Side-chain swaps in a minibinder against a helix-turn-helix protein

The target is a helix-turn-helix type 11 domain-containing protein from Methanosarcinales.

Target sequence: MEFFGTKNPVLKALDFLIDNEAYDHSKSDIARGAGISRTTLYNVWNVIEGNGVVVATRDVGRARMYKLNKKNPIVKKFMELDDVISDHCAPRAENEMPITVVR

The starting design is a three-helix minibinder of 79 residues: TSILRKLKEFIKSIKKEIKKNNGDGNNKEALRRIIKALEDFIEQVRELAEENENGEKSEIARAIIEELEELLEEARKEL

Structure prediction before any mutation:
Amino acid sequence: MEFFGTKNPVLKALDFLIDNEAYDHSKSDIARGAGISRTTLYNVWNVIEGNGVVVATRDVGRARMYKLNKKNPIVKKFMELDDVISDHCAPRAENEMPITVVR
Amino acid sequence: TSILRKLKEFIKSIKKEIKKNNGDGNNKEALRRIIKALEDFIEQVRELAEENENGEKSEIARAIIEELEELLEEARKEL
């Protein structure tokens, strides 16, 4: 299945961070935006931070803020996939397809 | 919107159109293009993970590859 309900919380967090790359976020913001519990995010945080997916930006009160690390080669490659998907999935006159496009 | 969501919805839409049009060649060609792009992307991610595995493990690369391989399996069924 499992497209909207992908069971991998690391990928859910990555999706949120890519969609919101312009901003920094607290861990609570990431969990809420990714649709996972704070406990779930904390359990996988070492994977997210340890693989360099995020960088710390600042502290706001008691919260540390994080932003997508666009310098990470895996992150960069995954973001490039979005461009490839858009090129192949969008309707074109040359490749007219009677399908619903997710845009 | 997320990359994975766009891809899954695209595949779902093509599967629906193939059933409706009974093997329309344009829909299958579009699916083949996406399959090829995903295969190429997975190989590139593997290469990046191997080049940087000097005592470190790329768990994010593995998670990405695993999810995309599930999508590829679904997509290939429609060809």

Every structure here is predicted, and every judgment of binding is computed from those models rather than measured.

On the binder's first helix, I3 and L4 meet target F78, L7 touches target I85, and K6 forms a salt bridge with target D82. The second helix lies along the target from H88 back to P73. The third sets I60 among target V10, N51, V53 and I74, while binder E67 hydrogen-bonds to target T6. This design is the first running best, and each variant is built on, and compared with, the running best of the moment. Swaps always name binder residues.

Variant 1. F41->A removes a second-helix ring that rests on target K77, F78 and L81. Computed binding goes down. Alanine reaches only target K77 and the binder shifts position, suggesting that in this design the ring supplies bulk that helps seat the helix.

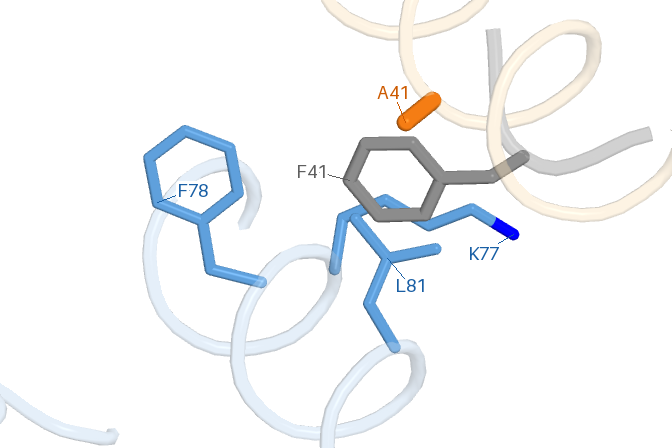
F41->A, with the old side chain in gray, the new one in orange, and target K77, F78 and L81 in blue. The close-ups each come from a single predicted structure, whose polar contacts are dashed; the description keeps to bonds found in a majority of the models.

Variant 2. K8->L + A63->Y changes a first-helix lysine with no lasting target contact and a third-helix alanine against target L11. The pair underperforms in silico. L8 finds no partner, while Y63 meets target V10 and V47 instead of L11, and the binder moves. Tyrosine may be too large here, though the lysine swap could also contribute.

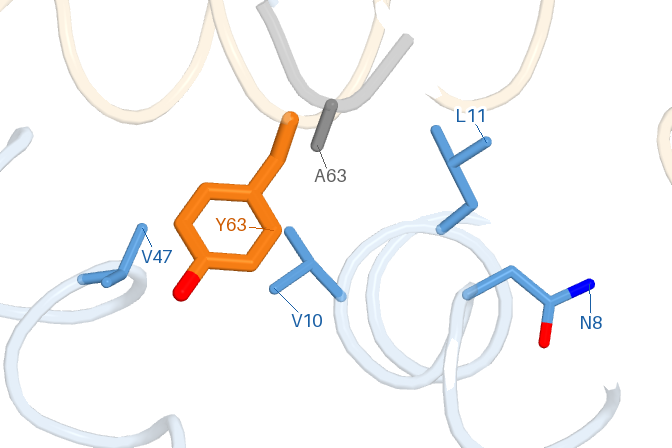
A63->Y beside target N8, V10, L11 and V47.

Variant 3. N27->E + E59->D alters a second-helix residue outside the interface and shortens a third-helix glutamate lying against target V47. The change is predicted to be harmless but brings no gain, so the starting design stays. E27 remains unengaged, and D59 trades the packing for a backbone hydrogen bond to target N51, perhaps an even exchange.

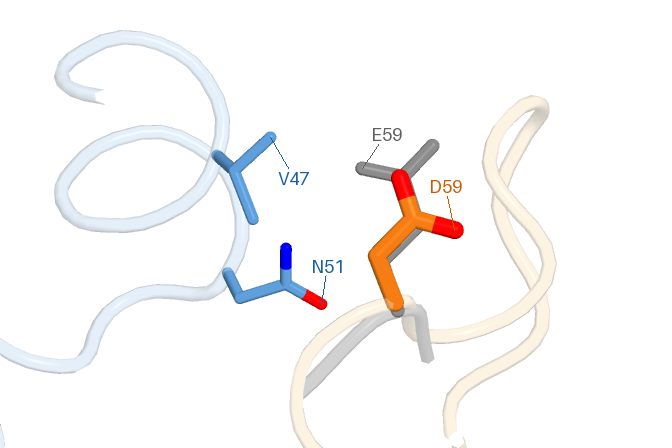
E59->D near target V47 and N51.

Variant 4. L38->M + L48->F replaces two second-helix leucines, the first touching target L81 and the second target P73, I74 and K77. The predicted effect is negative. The binder cannot be placed reliably on the target, so there are no contacts to explain the loss.

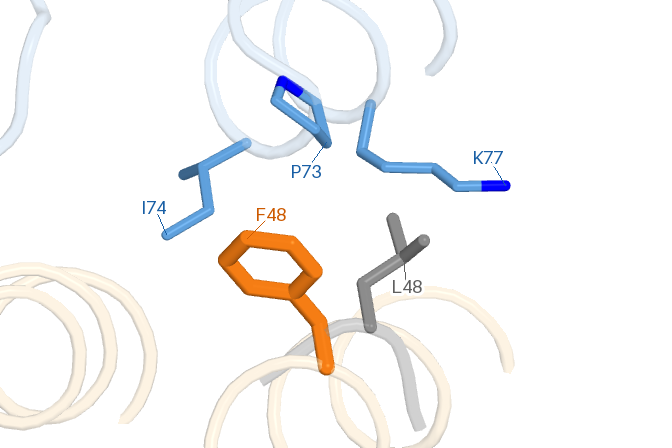
L48->F with target P73, I74 and K77.

Variant 5. L4->F enlarges a first-helix residue that sits against target L11 and F78. Predicted affinity increases, and this becomes the running best. The ring keeps both partners and extends to target G5, T6 and D15. New hydrogen bonds also join binder T1, K6 and K8 to target D19, S86 and G5, respectively. The broader side chain probably fills space that leucine leaves open and settles the helix.

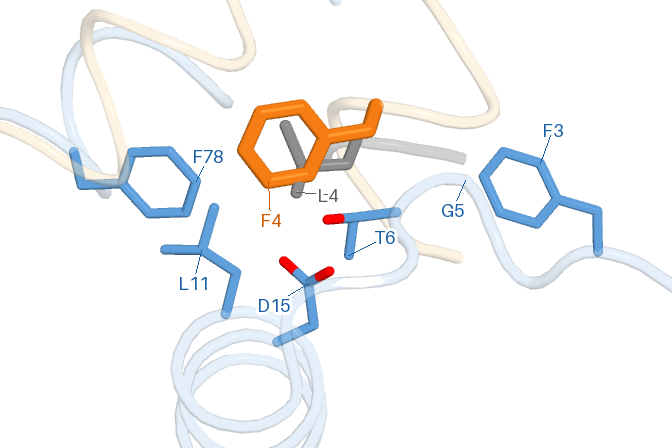
L4->F among target G5, T6, L11, D15 and F78.

Variant 6. In R5->W + L7->M, the outgoing arginine grazes the target loop at F3, F4 and G5, and the leucine rests on target I85. Together the swaps are predicted to be harmful. W5 lies against target F4 and M7 retains target I85, but binder K8 loses its packing on target G5. A disturbed loop contact or methionine's greater flexibility may be the cost.

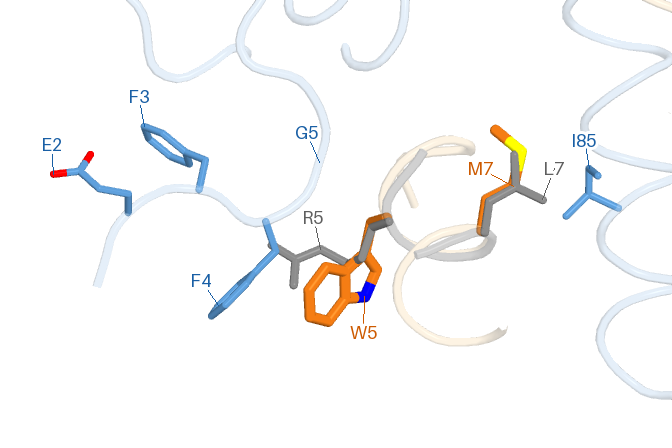
R5->W + L7->M with target F3, F4, G5 and I85.

Variant 7. I34->F + A63->V adds bulk at two distant sites, where isoleucine touches target H88 and alanine touches target L11. The variant outperforms the running best in silico, and both swaps carry forward. F34 spans target H88 and C89, while V63 stays on target L11. Binder A61 and L68 also pick up target I74 and L81, although a few other contacts lapse. Fuller nonpolar packing is a plausible cause, but neither swap can be credited alone.

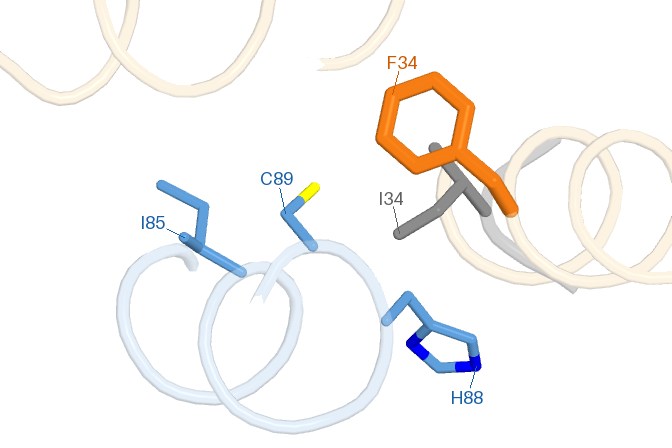
I34->F next to target I85, H88 and C89.

Variant 8. E59->R + I60->V changes neighbors on the third helix. E59 touches target V47 and makes a backbone hydrogen bond to target N51, while I60 nestles against target N51, V53 and I74. Predicted affinity decreases. Valine keeps those partners, and arginine keeps target V47 but lacks the hydrogen bond. That loss or the reversed charge may matter, though the smaller valine is not ruled out.

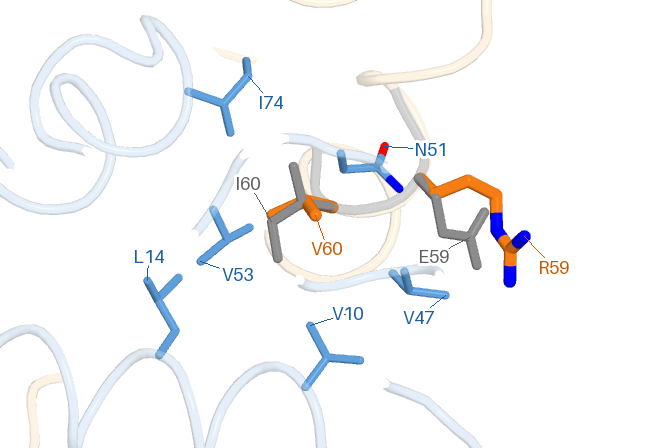
E59->R + I60->V facing target V47, N51, V53 and I74.

Variant 9. A49->L + K57->E acts at the interface's edge, where A49 brushes target I74 and K57 brushes target N51. Computed binding goes down sharply. L49 has no stable partner, and the backbone hydrogen bond to target N51 passes from binder position 59 to 57. These small contact changes do not explain so large a drop.

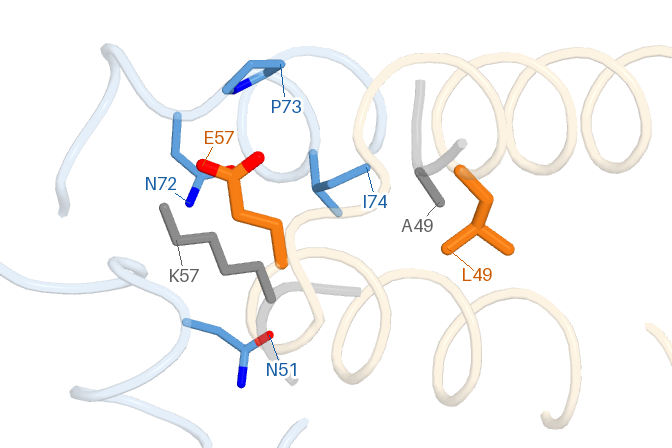
A49->L + K57->E near target N51, N72, P73 and I74.

Variant 10. F41->L + K57->A replaces the ring lying on target K77 and L81, along with the lysine skimming target N51. The predicted effect is strongly negative. L41 retains both partners, and A57 takes over the backbone hydrogen bond to target N51. The contacts again offer little explanation. Loss of K57 is shared with the previous variant, hinting that the lysine matters, but neither variant isolates it.

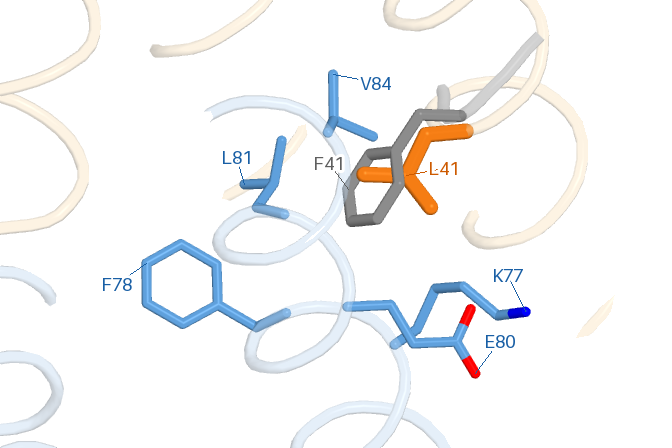
F41->L against target K77, F78, E80, L81 and V84.

Variant 11. A30->R + A37->S + V45->F runs along the second helix. Beforehand, A30 has no regular partner, A37 rests on target H88, and V45 only just reaches target I74 and K77. Computed binding goes up, and all three swaps enter the running best. F45 covers target I74, K77 and F78, S37 hydrogen-bonds to target H88, and R30 lightly touches target H88 and R92. Both the added ring packing and the polar bond could contribute.

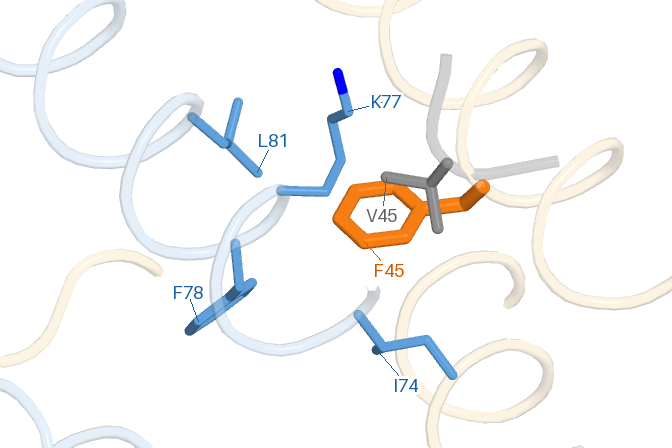
V45->F beside target I74, K77, F78 and L81.

Variant 12. I60->S puts a small polar group where isoleucine contacts target V47, N51, V53 and I74. It underperforms in silico by a wide margin. Serine hydrogen-bonds to target N51 and the backbone of target V47, but gives up target V53 and I74. The new bonds apparently cannot repay the loss of buried nonpolar surface.

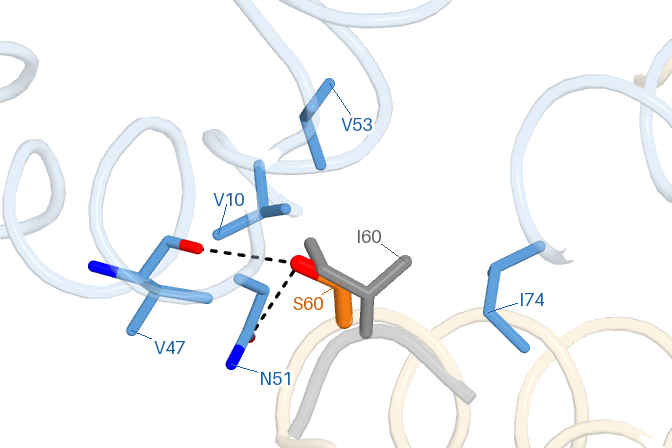
I60->S among target V10, V47, N51, V53 and I74.

Variant 13. R30->H + F34->Y changes an arginine in glancing contact with target H88 and R92, and a ring on target I85 and H88. Predicted affinity holds about level, and neither swap is kept. H30 hydrogen-bonds to target H88 and lies against target R92, while Y34 keeps target H88 but loses I85. The gains and losses may cancel.

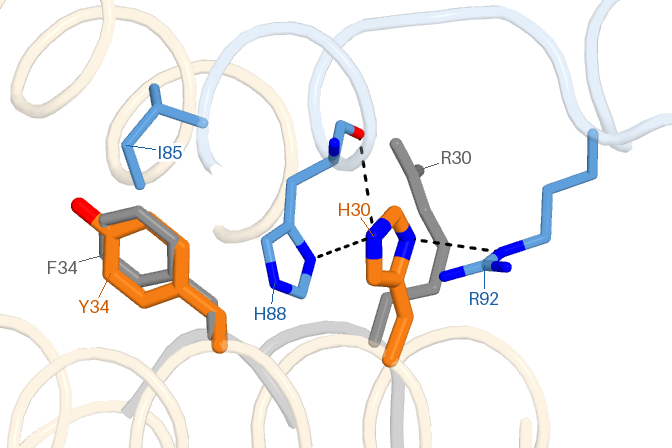
R30->H + F34->Y around target I85, H88 and R92.

Variant 14. F4->H + L48->F replaces the binder ring touching target G5, T6, L11 and F78, and the leucine on target P73, I74 and K77. This combination is predicted to be very harmful. H4 holds no lasting contact, and binder K8 and E9 lose their links to the nearby target loop, whereas F48 keeps leucine's partners. Polar histidine probably suits its largely nonpolar site poorly, although L48->F has now appeared in two losses and may share the blame.

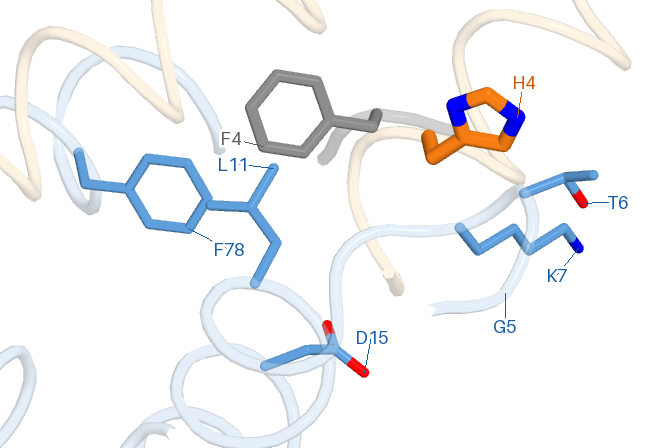
F4->H with target G5, T6, L11, D15 and F78.

Variant 15. F41->A + I60->V trims two side chains. F41 now contacts target K77, E80, L81 and V84, and I60 contacts target V47, N51, V53 and I74. Computed binding is essentially unchanged, and the running best stands. A41 scarcely reaches target L81, and V60 keeps only target N51 and V53. The contrast with variant 1 may arise because binder F45 now covers target K77 and F78, making the ring at 41 less necessary.

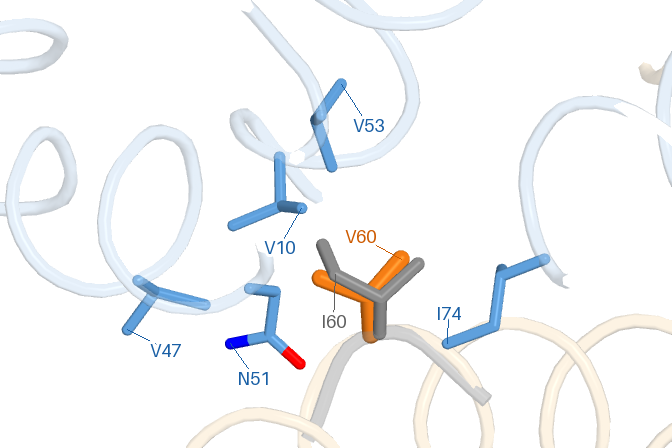
I60->V beside target V10, V47, N51, V53 and I74.

Variant 16. Q44->F replaces a second-helix glutamine that both leans on target K77 and hydrogen-bonds to it. Predicted affinity decreases. Phenylalanine still touches the lysine but cannot make that bond, which suggests that the lysine's charged tip favors a polar partner here.

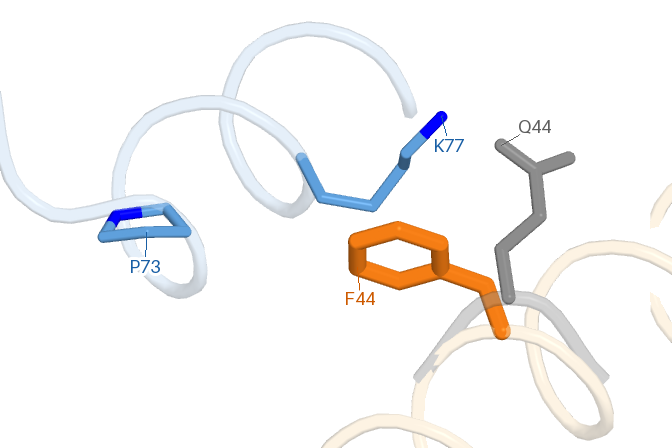
Q44->F next to target P73 and K77.

Variant 17. E9->Y + I60->L exchanges a first-helix glutamate touching target F4, and the isoleucine on target V47, N51, V53 and I74. The predicted effect is neutral, so the pair is not carried forward. Y9 has no settled contact, while L60 keeps all but target V47. Leucine seems to preserve the nonpolar packing that serine could not.

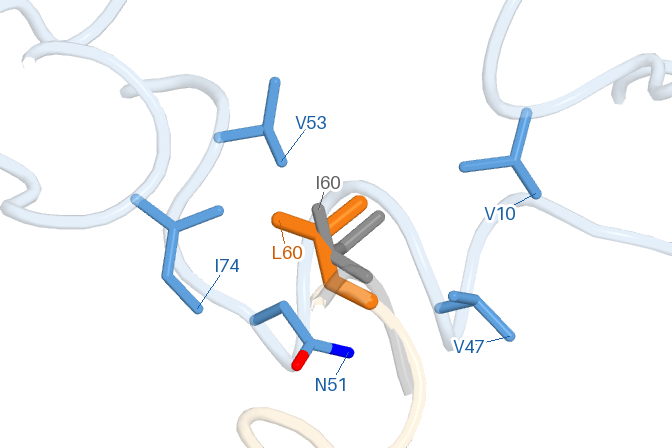
I60->L among target V10, V47, N51, V53 and I74.

Variant 18. F10->V + L71->Y shrinks a first-helix residue on target H88 and C89 and replaces a third-helix leucine with no consistent target contact. The pair is predicted to be helpful and joins the running best. Binder V10 keeps both partners, and Y71 just grazes target G5. Elsewhere, binder F4 gains target D15, K6 gains target C89, and R30 hydrogen-bonds to the backbone of target H88, while a few contacts disappear. A subtle repacking may be responsible, but the contacts do not show which swap drives it.

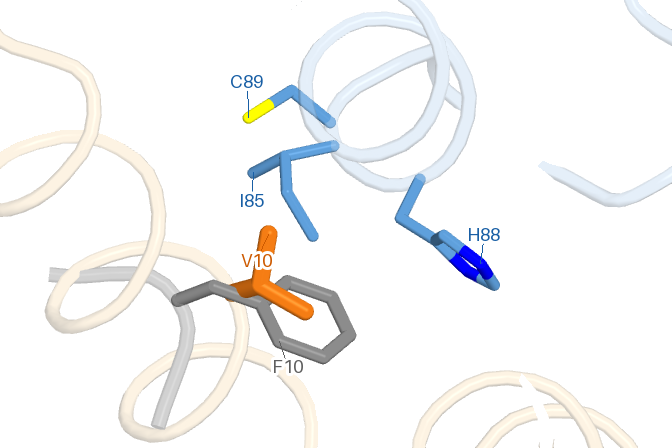
F10->V near target I85, H88 and C89.

The best design overall is variant 18, which carries L4->F + F10->V + A30->R + I34->F + A37->S + V45->F + A63->V + L71->Y. It far outperforms the starting design in silico, and its interface is predicted with confidence.

Final sequence: TSIFRKLKEVIKSIKKEIKKNNGDGNNKERLRRFIKSLEDFIEQFRELAEENENGEKSEIARVIIEELEEYLEEARKEL

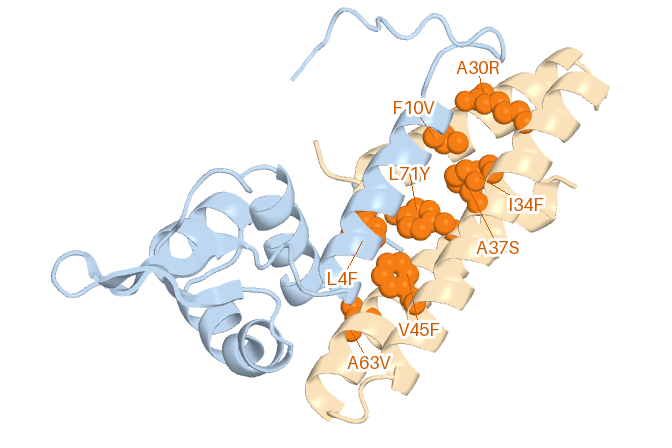
The final complex, with the target in pale blue, the binder in pale orange, and side chains that differ from the start as orange spheres.

The predictions favor a binder that covers the target's nonpolar surface around L11, I74, F78, L81 and I85. The clearest single gain is phenylalanine at binder position 4, bridging target L11 and F78 to the loop at G5 and T6. Binder I3, L7, L48, I64 and L68 supply surrounding packing. Position 60 favors a branched nonpolar side chain: isoleucine is retained, with leucine or valine tolerated in some combinations. The second helix appears to need a ring near target K77 and F78, supplied by binder F41 or F45.

At the margins, the models favor glutamine at binder position 44 for target K77, and they retain the links from binder K6 to target D82 and from binder E67 to target T6. Binder V10, R30, F34 and S37 surround target H88 with mixed packing and hydrogen bonds, though these, like F45, V63 and Y71, are supported only as parts of combined swaps.

The predictions argue against serine at binder position 60, phenylalanine at 44, and stripping the ring from 41 when 45 is small. With less certainty, because other swaps accompany them, they also disfavor histidine at 4, phenylalanine at 48, arginine at 59, tyrosine at 63 and replacing K57. Above all, they favor keeping nonpolar packing intact over trading it for extra hydrogen bonds.